The target is the flagella basal body P-ring formation protein FlgA C-terminal domain-containing protein from Leptospira interrogans.

Target sequence: MHIDWTIKDSKHEKVLSTFRIFSKGRDFIPEAVVRSVSKILASIPPSGSVLKVKDEDLIVNVGALDGLKKGSKIQIYNSSGKSGEATIEEIDYFLSRAVPDNGINGLKTISEGDRIFWKR

Starting nanobody binder, numbered sequentially rather than by an antibody scheme: QLQLVESGGGLVQPGGSLRLSCEASGFTFSRPRYGWYRQAPGKQRELVAYIYRSGGTNYADSVKGRFTISRDNAKNTVYLQMNSLRPEDTAIYYCAKIHLFPSGEDRYYWGKGTPVTVSS

Backbone model:
């Protein structure tokens, strides 16, 4: 037996990932559900946004509950492509303060609303 | 106990020089941002000089070319070298440590101030 998953954005405008979960035996449904959730989480790149650019720092809308920790590297993108990289320096549950890897020069290409991604 | 202690203030003639020091203690050391502020009688406290975590500096227009902010991270100390002093530089000078939290709020930690009088 198998379950096919298709992961789409919140507006169903773009397919982000597809995968199939196989399971056998009497525990097929509970096992397939657990493995599906794990694979769904692994296939969705973790993401967030720059909320504020202040001084030499960034405030981002992701924190410890999103799996970030001090020292996590984040990639920053705008509509034109990659706009920078930064490192998480201080973290709260839902928010983090990040420092651009290129110092103040890195700030010139980063704006509020830019998308962020990091490696799980 | 978190403390900032300024020293080096005093009475000096116009054209003279002073070096202010600010020693921070009781903080877990990181690369904090520091500022020197001043307040003359009847006036609002104003920024004099600011040093970013990167080591970059910013100065009020009224002191550019005369004042130099610097820091010694090993001693947890920030300095203000004040040259070519003028009577209008007369004020109480305050050291500040500035921390940006993940919430986006700055928290200022102030010293008690050191008076500087520039007069014949």
């Amino acid at each position: 037996m198998h379950i096919d998953w298709t992961i789409k954005d919140s507006k169903h405008e773009k397919v982000l990932s597809t995968f199939r979960i196989f399971s056998k035996g009497r525990d097929f449904i509970p096992e397939a559900v657990v493995r599906s959730v794990s694979k769904i989480l692994a296939s969705i790149p973790p993401s967030g946004s720059v909320l504020k650019v202040k001084d030499e720092d960034l405030i981002v809308n992701v924190g410890a509950l999103d799996g970030l920790k001090k020292g996590s590297k984040i990639q920053i993108y705008n509509s034109s492509g990659k706009s920078g990289e930064a490192t998480i320096e201080e973290i709260d549950y839902f928010l983090s303060r990040a420092v651009p890897d290129n110092g103040i020069n890195g700030l010139k290409t980063i704006s509020e609303g830019d998308r962020i991604f990091w490696k799980r | 106990q978190l403390q900032l202690v300024e020293s080096g203030g005093g009475l000096v003639q116009p054209g003279g020089s002073l070096r202010l020091s600010c020693e921070a203690s009781g903080f877990t050391f990181s690369r904090p941002r520091y500022g020197w502020y001043r307040q003359a009688p009847g006036k609002q406290r104003e920024l004099v000089a600011y040093i970013y975590r990167s080591g970059g500096t910013n100065y009020a227009d009224s002191v550019k070319g005369r004042f130099t902010i610097s820091r010694d991270n090993a001693k947890n100390t920030v300095y203000l070298q004040m040259n070519s002093l003028r009577p209008e530089d007369t004020a109480i000078y305050y050291c500040a440590k500035i921390h940006l939290f993940p919430s986006g709020e700055d928290r200022y930690y102030w010293g008690k101030g050191t008076p500087v009088t520039v007069s014949s």

All structures and binding outcomes here are computed predictions, with no experiment behind them.

## Candidate 1: R33->K

Is the swap R33->K in the binder's CDR1 worth making?

Prediction: Probably, yes. A gain in binding is predicted. R33 forms a salt bridge with target D55, and lysine keeps that bridge while also packing against the aspartate. Its smaller charged tip may fit more closely. K33 is carried forward in the running best.

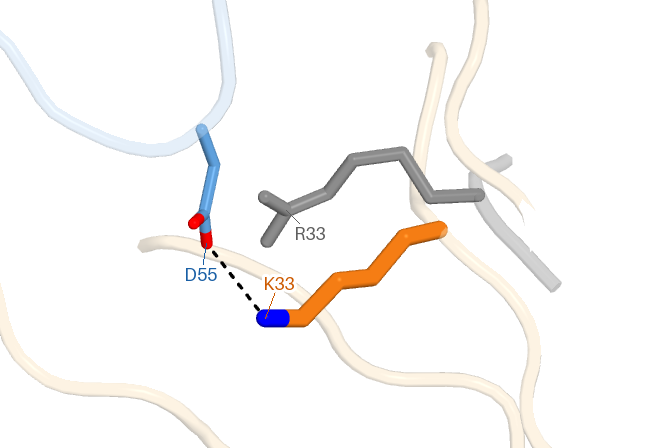
R33->K beside target D55, with the old side chain in gray, the new one in orange and the target in blue. In every panel, a dashed line is a polar contact in that particular model; the text goes by what most predictions agree on, which may be fewer bonds.

## Candidate 2: Y52->L

Would one anticipate a binder with Y52->L in CDR2 to bind less well than the running best?

Prediction: No, comparable binding is anticipated. Leucine rests against target D55 and E56 as tyrosine does, suggesting that the ring and hydroxyl are dispensable. Binder D106 also stops sitting near the like-charged D55, with no evident benefit. The running best keeps Y52.

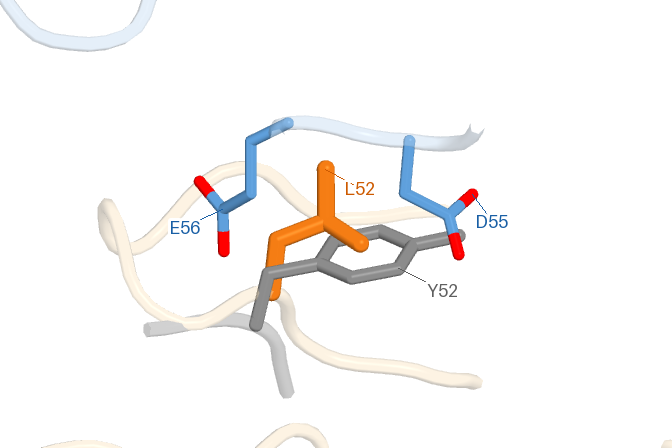
Y52->L with target D55 and E56.

## Candidate 3: S54->G and L100->D

Assume S54->G in CDR2 and L100->D in CDR3 are introduced. Is binding predicted to drop?

Prediction: Yes, it is predicted to drop sharply, and the binder has no reliable placement. S54 hydrogen-bonds to target E56 through both side chain and backbone. L100 lies against target K54, I59 and R97, with a backbone hydrogen bond to R97. Glycine removes a hydroxyl, while aspartate puts a charge beside nonpolar I59. Either could be responsible, and neither is kept.

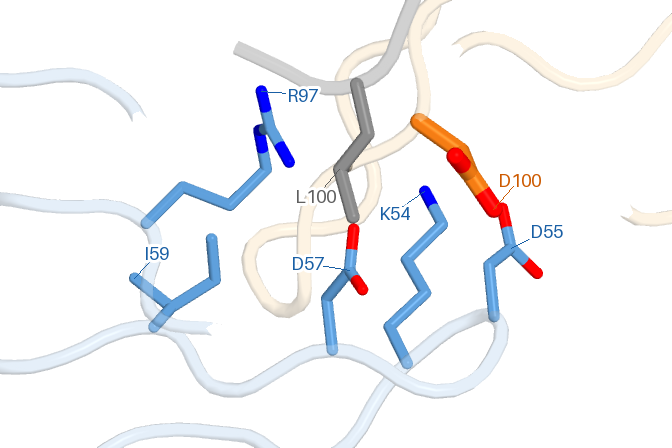
L100->D, overlaid on the earlier pose, with target K54, D57, I59 and R97.

## Candidate 4: R31->Y and R53->Y

After R31->Y in CDR1 and R53->Y in CDR2, how well does this binder bind?

Prediction: Probably far less well than before, with no dependable pose. R31 has no steady partner in this running best. R53 forms a salt bridge with target D57, hydrogen-bonds to the backbone of E56 and leans on V99. Tyrosine cannot supply that positive charge, a plausible cause, although the paired swaps cannot be separated here. Both are dropped.

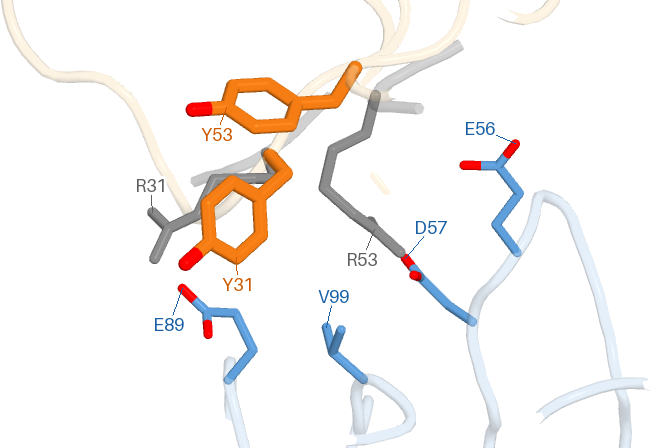
R53->Y and R31->Y, overlaid on the earlier pose, with target E56, D57, E89 and V99.

## Candidate 5: Y34->M

Consider Y34->M in the binder's CDR1. Is it worth it?

Prediction: Probably, yes. Stronger binding is predicted. Neither residue touches the target consistently, so contacts do not explain the gain. An effect on the nanobody's own packing is possible. The running best now carries K33 and M34.

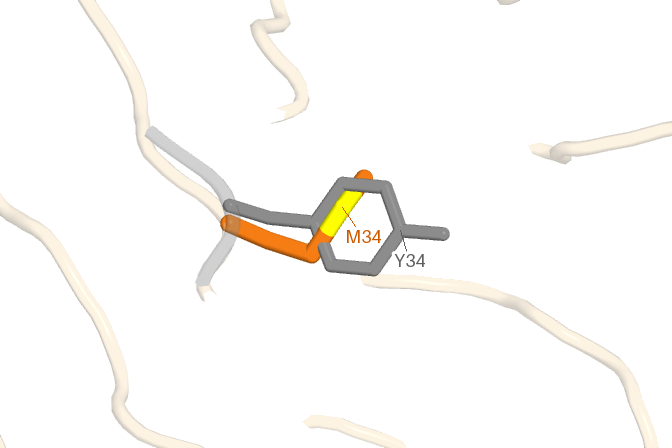
Y34->M, with no target residue close enough to be drawn.

## Candidate 6: P102->L

Would one expect P102->L in CDR3 to weaken binding relative to the running best?

Prediction: Yes, much weaker binding is expected. P102 nestles against target E90, I91, D92, L95 and S96, whereas the leucine variant cannot be placed with confidence. Leucine is also nonpolar, so the site probably depends on proline's compact ring or the bend it imposes on the loop. P102 stays.

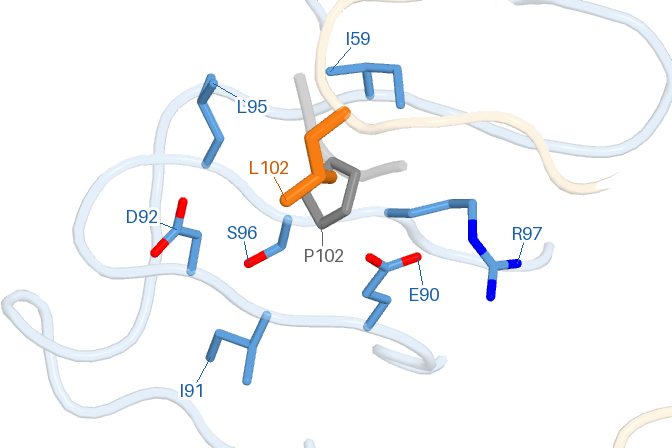
P102->L with target E90, I91, D92, L95 and S96.

## Candidate 7: R53->K and P102->R

Suppose the binder takes both R53->K and P102->R. Is binding predicted to fall?

Prediction: Yes, a large fall is predicted, and the pose becomes uncertain. Lysine retains the charge that R53 offers target D57 but has less reach. Arginine at 102 might seem to suit target E90 and D92, yet it replaces a small rigid ring with a long flexible chain. Either change could spoil the fit, and the running best is unchanged.

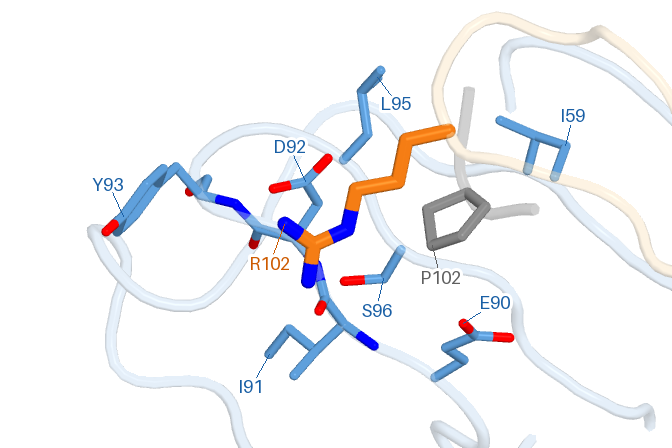
P102->R, overlaid on the earlier pose, with target E90, D92, Y93 and L95.

## Candidate 8: Y52->F and P102->I

How well does the binder bind after Y52->F and P102->I?

Prediction: Probably much less well, and no trustworthy pose emerges. Phenylalanine removes only the hydroxyl from a residue that packs against target D55 and E56 and already tolerates leucine. Suspicion therefore falls on isoleucine, whose branched side chain may fit poorly in proline's place by target I91 and L95, though it is not tested alone. Neither swap is kept.

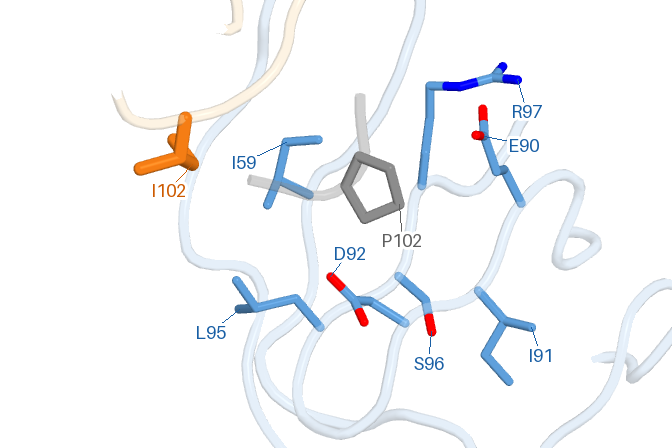
P102->I, overlaid on the earlier pose, with target E90, I91, L95 and S96.

## Candidate 9: L100->Q

Is L100->Q a worthwhile swap for the binder?

Prediction: Probably not; binding is predicted to fall steeply, leaving the new contacts uncertain. Glutamine is close to leucine in size and could still offer a backbone hydrogen bond to target R97. Its polar amide, however, is probably a poor match for target I59 and the hydrocarbon stems of K54 and R97. L100 stays.

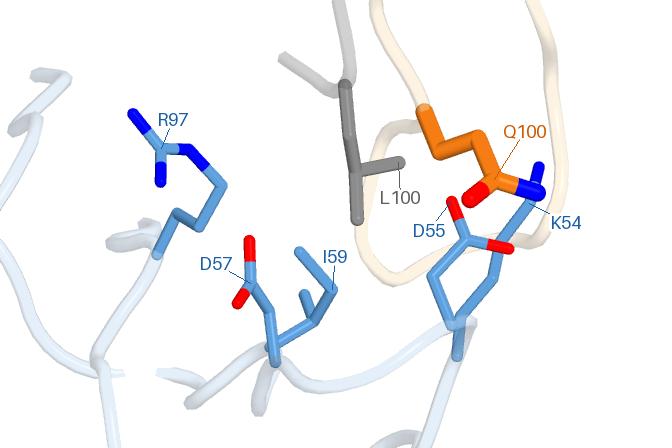
L100->Q, overlaid on the earlier pose, with target K54, I59 and R97.

## Candidate 10: P102->Y

Would one anticipate the P102->Y variant to bind less well than the running best?

Prediction: Yes, far weaker binding is anticipated, without a reliable pose. Tyrosine offers a broad surface for packing, but it may be too large for proline's spot along target E90 to D92, and it frees a backbone that proline restrains. The swap is dropped.

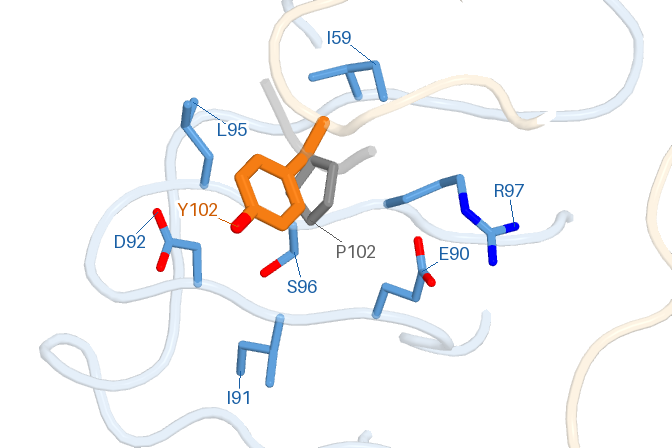
P102->Y with target E90, I91, D92 and L95.

## Candidate 11: R53->K

Assume R53->K is introduced into the binder alone. Is binding predicted to drop?

Prediction: Yes, it is predicted to drop a long way, and the binder's placement is unclear. Positive charge near target D57 is apparently not enough. Arginine's longer reach and flat, multi-donor tip may let it pair with D57 while resting on target V99. The exchange that helps at binder position 33 does not transfer here, so R53 stays.

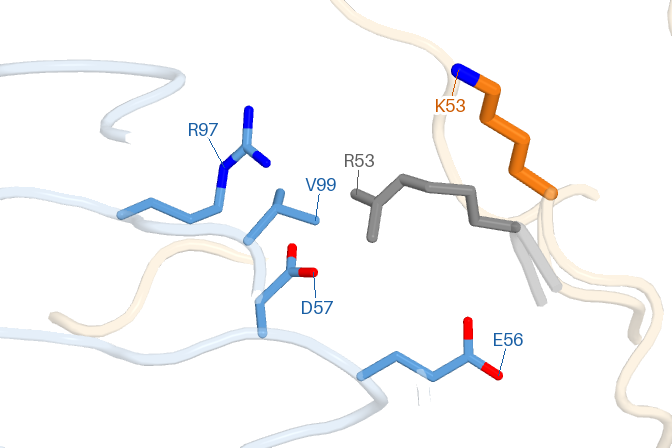
R53->K, overlaid on the earlier pose, with target E56, D57, R97 and V99.

## Candidate 12: K33->N and F101->H

After K33->N in CDR1 and F101->H in CDR3, how well does this binder bind?

Prediction: Probably far less well, with no convincing pose. Short, neutral asparagine cannot reproduce the salt bridge from K33 to target D55. F101 only grazes target I59 and E90, though its ring could help shape the loop. The lost bridge is a reasonable explanation, but histidine may contribute too. Both swaps are dropped.

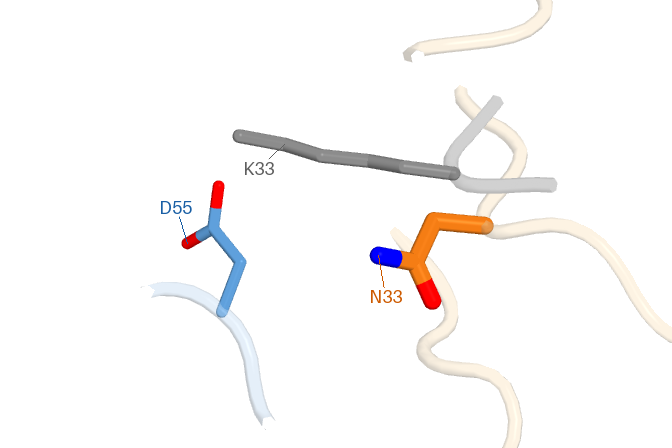
K33->N beside target D55.

## Candidate 13: P102->N

What about P102->N for the binder: is it worth making?

Prediction: Probably not; a large loss of binding is predicted, and the pose is unresolved. Asparagine is fairly small and common in turns, so excess bulk alone seems unlikely to explain this position. Like the other replacements, it lacks the ring that may hold CDR3 against target I91 and L95. P102 stays.

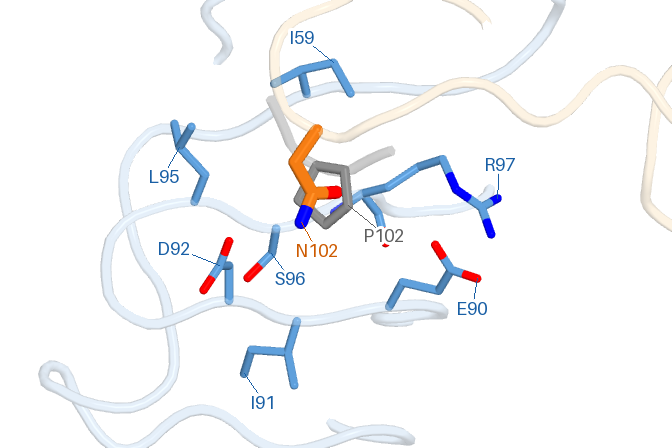
P102->N with target E90, I91, D92, L95 and S96.

## Candidate 14: L100->W and P102->I

Would one expect a binder with L100->W and P102->I to bind less well than the running best?

Prediction: Yes, much weaker binding is expected, and the new contacts cannot be assigned. Both positions remain hydrophobic, but tryptophan may crowd leucine's place by target K54, I59 and R97, while isoleucine again removes proline's constraint. Their separate effects are unknown, and neither is kept.

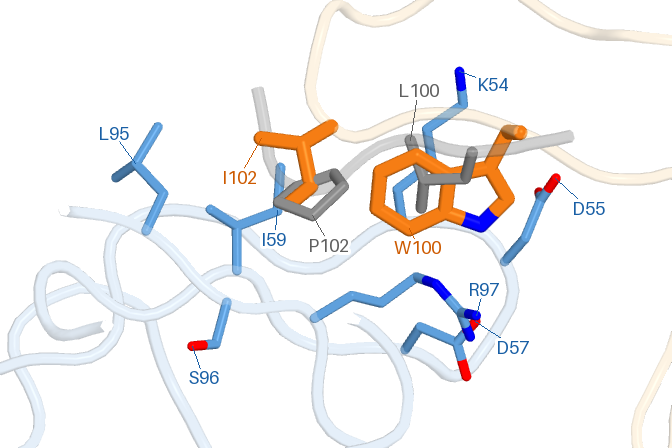
L100->W and P102->I with target K54, I59, L95, S96 and R97.

## Candidate 15: Y52->L and H99->W

Suppose Y52->L in CDR2 and H99->W in CDR3 are introduced together. Is binding predicted to drop?

Prediction: No, it is predicted to rise. H99 hydrogen-bonds to target E90. Tryptophan keeps such a bond and adds packing against target E89, E90 and R97, plausibly because its broad ring can cover their hydrocarbon stems while still donating a hydrogen bond. L52 preserves the packing against target D55 and E56, and binder R53 now also rests on E56.

Since Y52->L alone makes little difference in candidate 2, tryptophan is the likelier source of the gain, although that comparison predates M34 and the swaps may cooperate. Both join the running best.

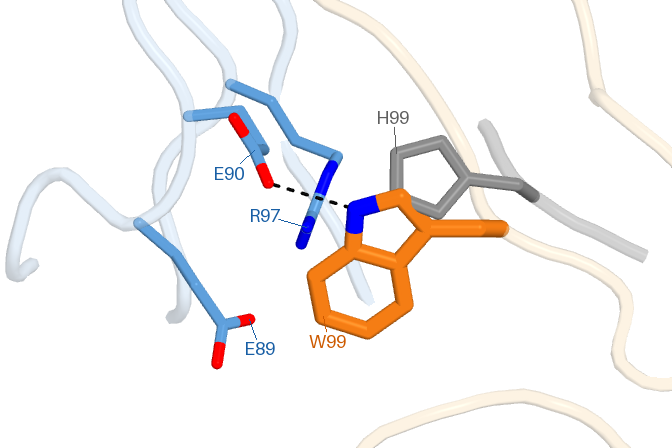
H99->W with target E89, E90 and R97.

## Candidate 16: R53->E and S103->G

How well does the binder bind after R53->E in CDR2 and S103->G in CDR3?

Prediction: Probably far less well, and its position on the target is in doubt. R53 sits near the positive target R97, which might seem to invite glutamate. But the reversal forfeits the salt bridge and sets a negative charge beside target E56 and D57. S103 only brushes target L95, though glycine could loosen the loop. The charge reversal is the likelier cause, without being isolated. Neither swap is kept.

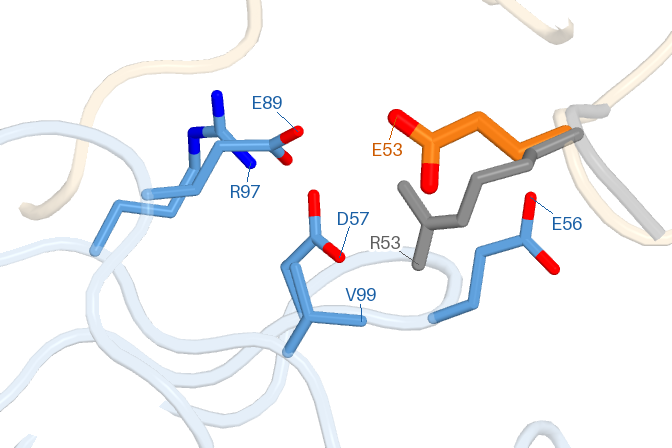
R53->E, overlaid on the earlier pose, with target E56, D57, R97 and V99.

## Candidate 17: R31->Y

Is R31->Y on its own worth making in the binder?

Prediction: Probably not; binding is predicted to fall greatly. In the current running best, unlike the one behind candidate 4, R31 forms a salt bridge with target E89. Tyrosine finds no lasting contact, and binder W99 also loses its packing against E89. The arginine may therefore both pair with the glutamate and hold it against the tryptophan. R31 stays.

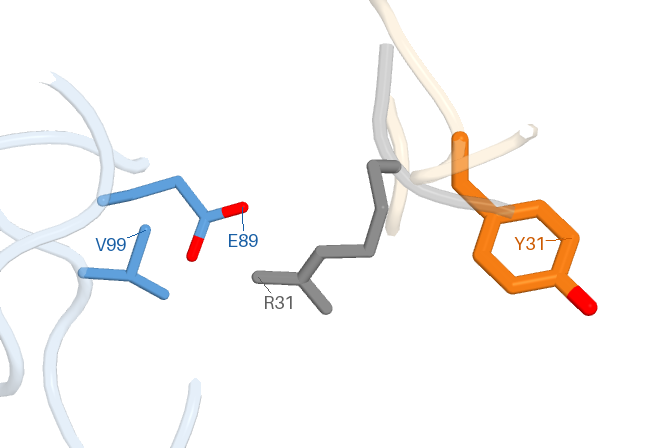
R31->Y with target E89 and V99.

## The overall best and what the target favors

Candidate 15 is the overall best. It combines R33->K, Y34->M, Y52->L and H99->W, and is predicted to bind far better than the start, with a confidently modelled interface.

Its sequence: QLQLVESGGGLVQPGGSLRLSCEASGFTFSRPKMGWYRQAPGKQRELVAYILRSGGTNYADSVKGRFTISRDNAKNTVYLQMNSLRPEDTAIYYCAKIWLFPSGEDRYYWGKGTPVTVSS

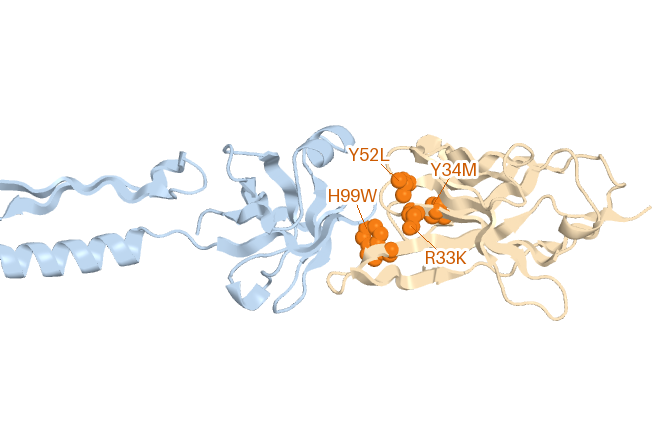
The whole final complex, with the target in pale blue, the binder in pale orange and side chains that differ from the start as orange spheres.

The predictions favor positive binder side chains facing the target's acidic residues: R31 at E89, K33 at D55 and R53 at D57. Shape matters as well as charge, with lysine preferred at 33 and arginine at 53. Binder position 52 accepts leucine or tyrosine against target D55 and E56, while S54 supplies hydrogen bonds to E56. Methionine is favored over tyrosine at binder position 34 despite having no steady contact.

In CDR3, they favor a broad, hydrogen-bonding aromatic at 99 (tested only alongside L52), a medium-sized nonpolar leucine at 100 against target I59, and proline at 102 against target I91, L95 and their neighbors. Binder G104 and D106 engage target K54 through a backbone hydrogen bond and a salt bridge, respectively, though neither is varied.

The predictions argue against replacing the binder's P102 or R53, even conservatively, against a polar side chain at 100, and against giving up the positive charge at 31 or, less certainly, at 33.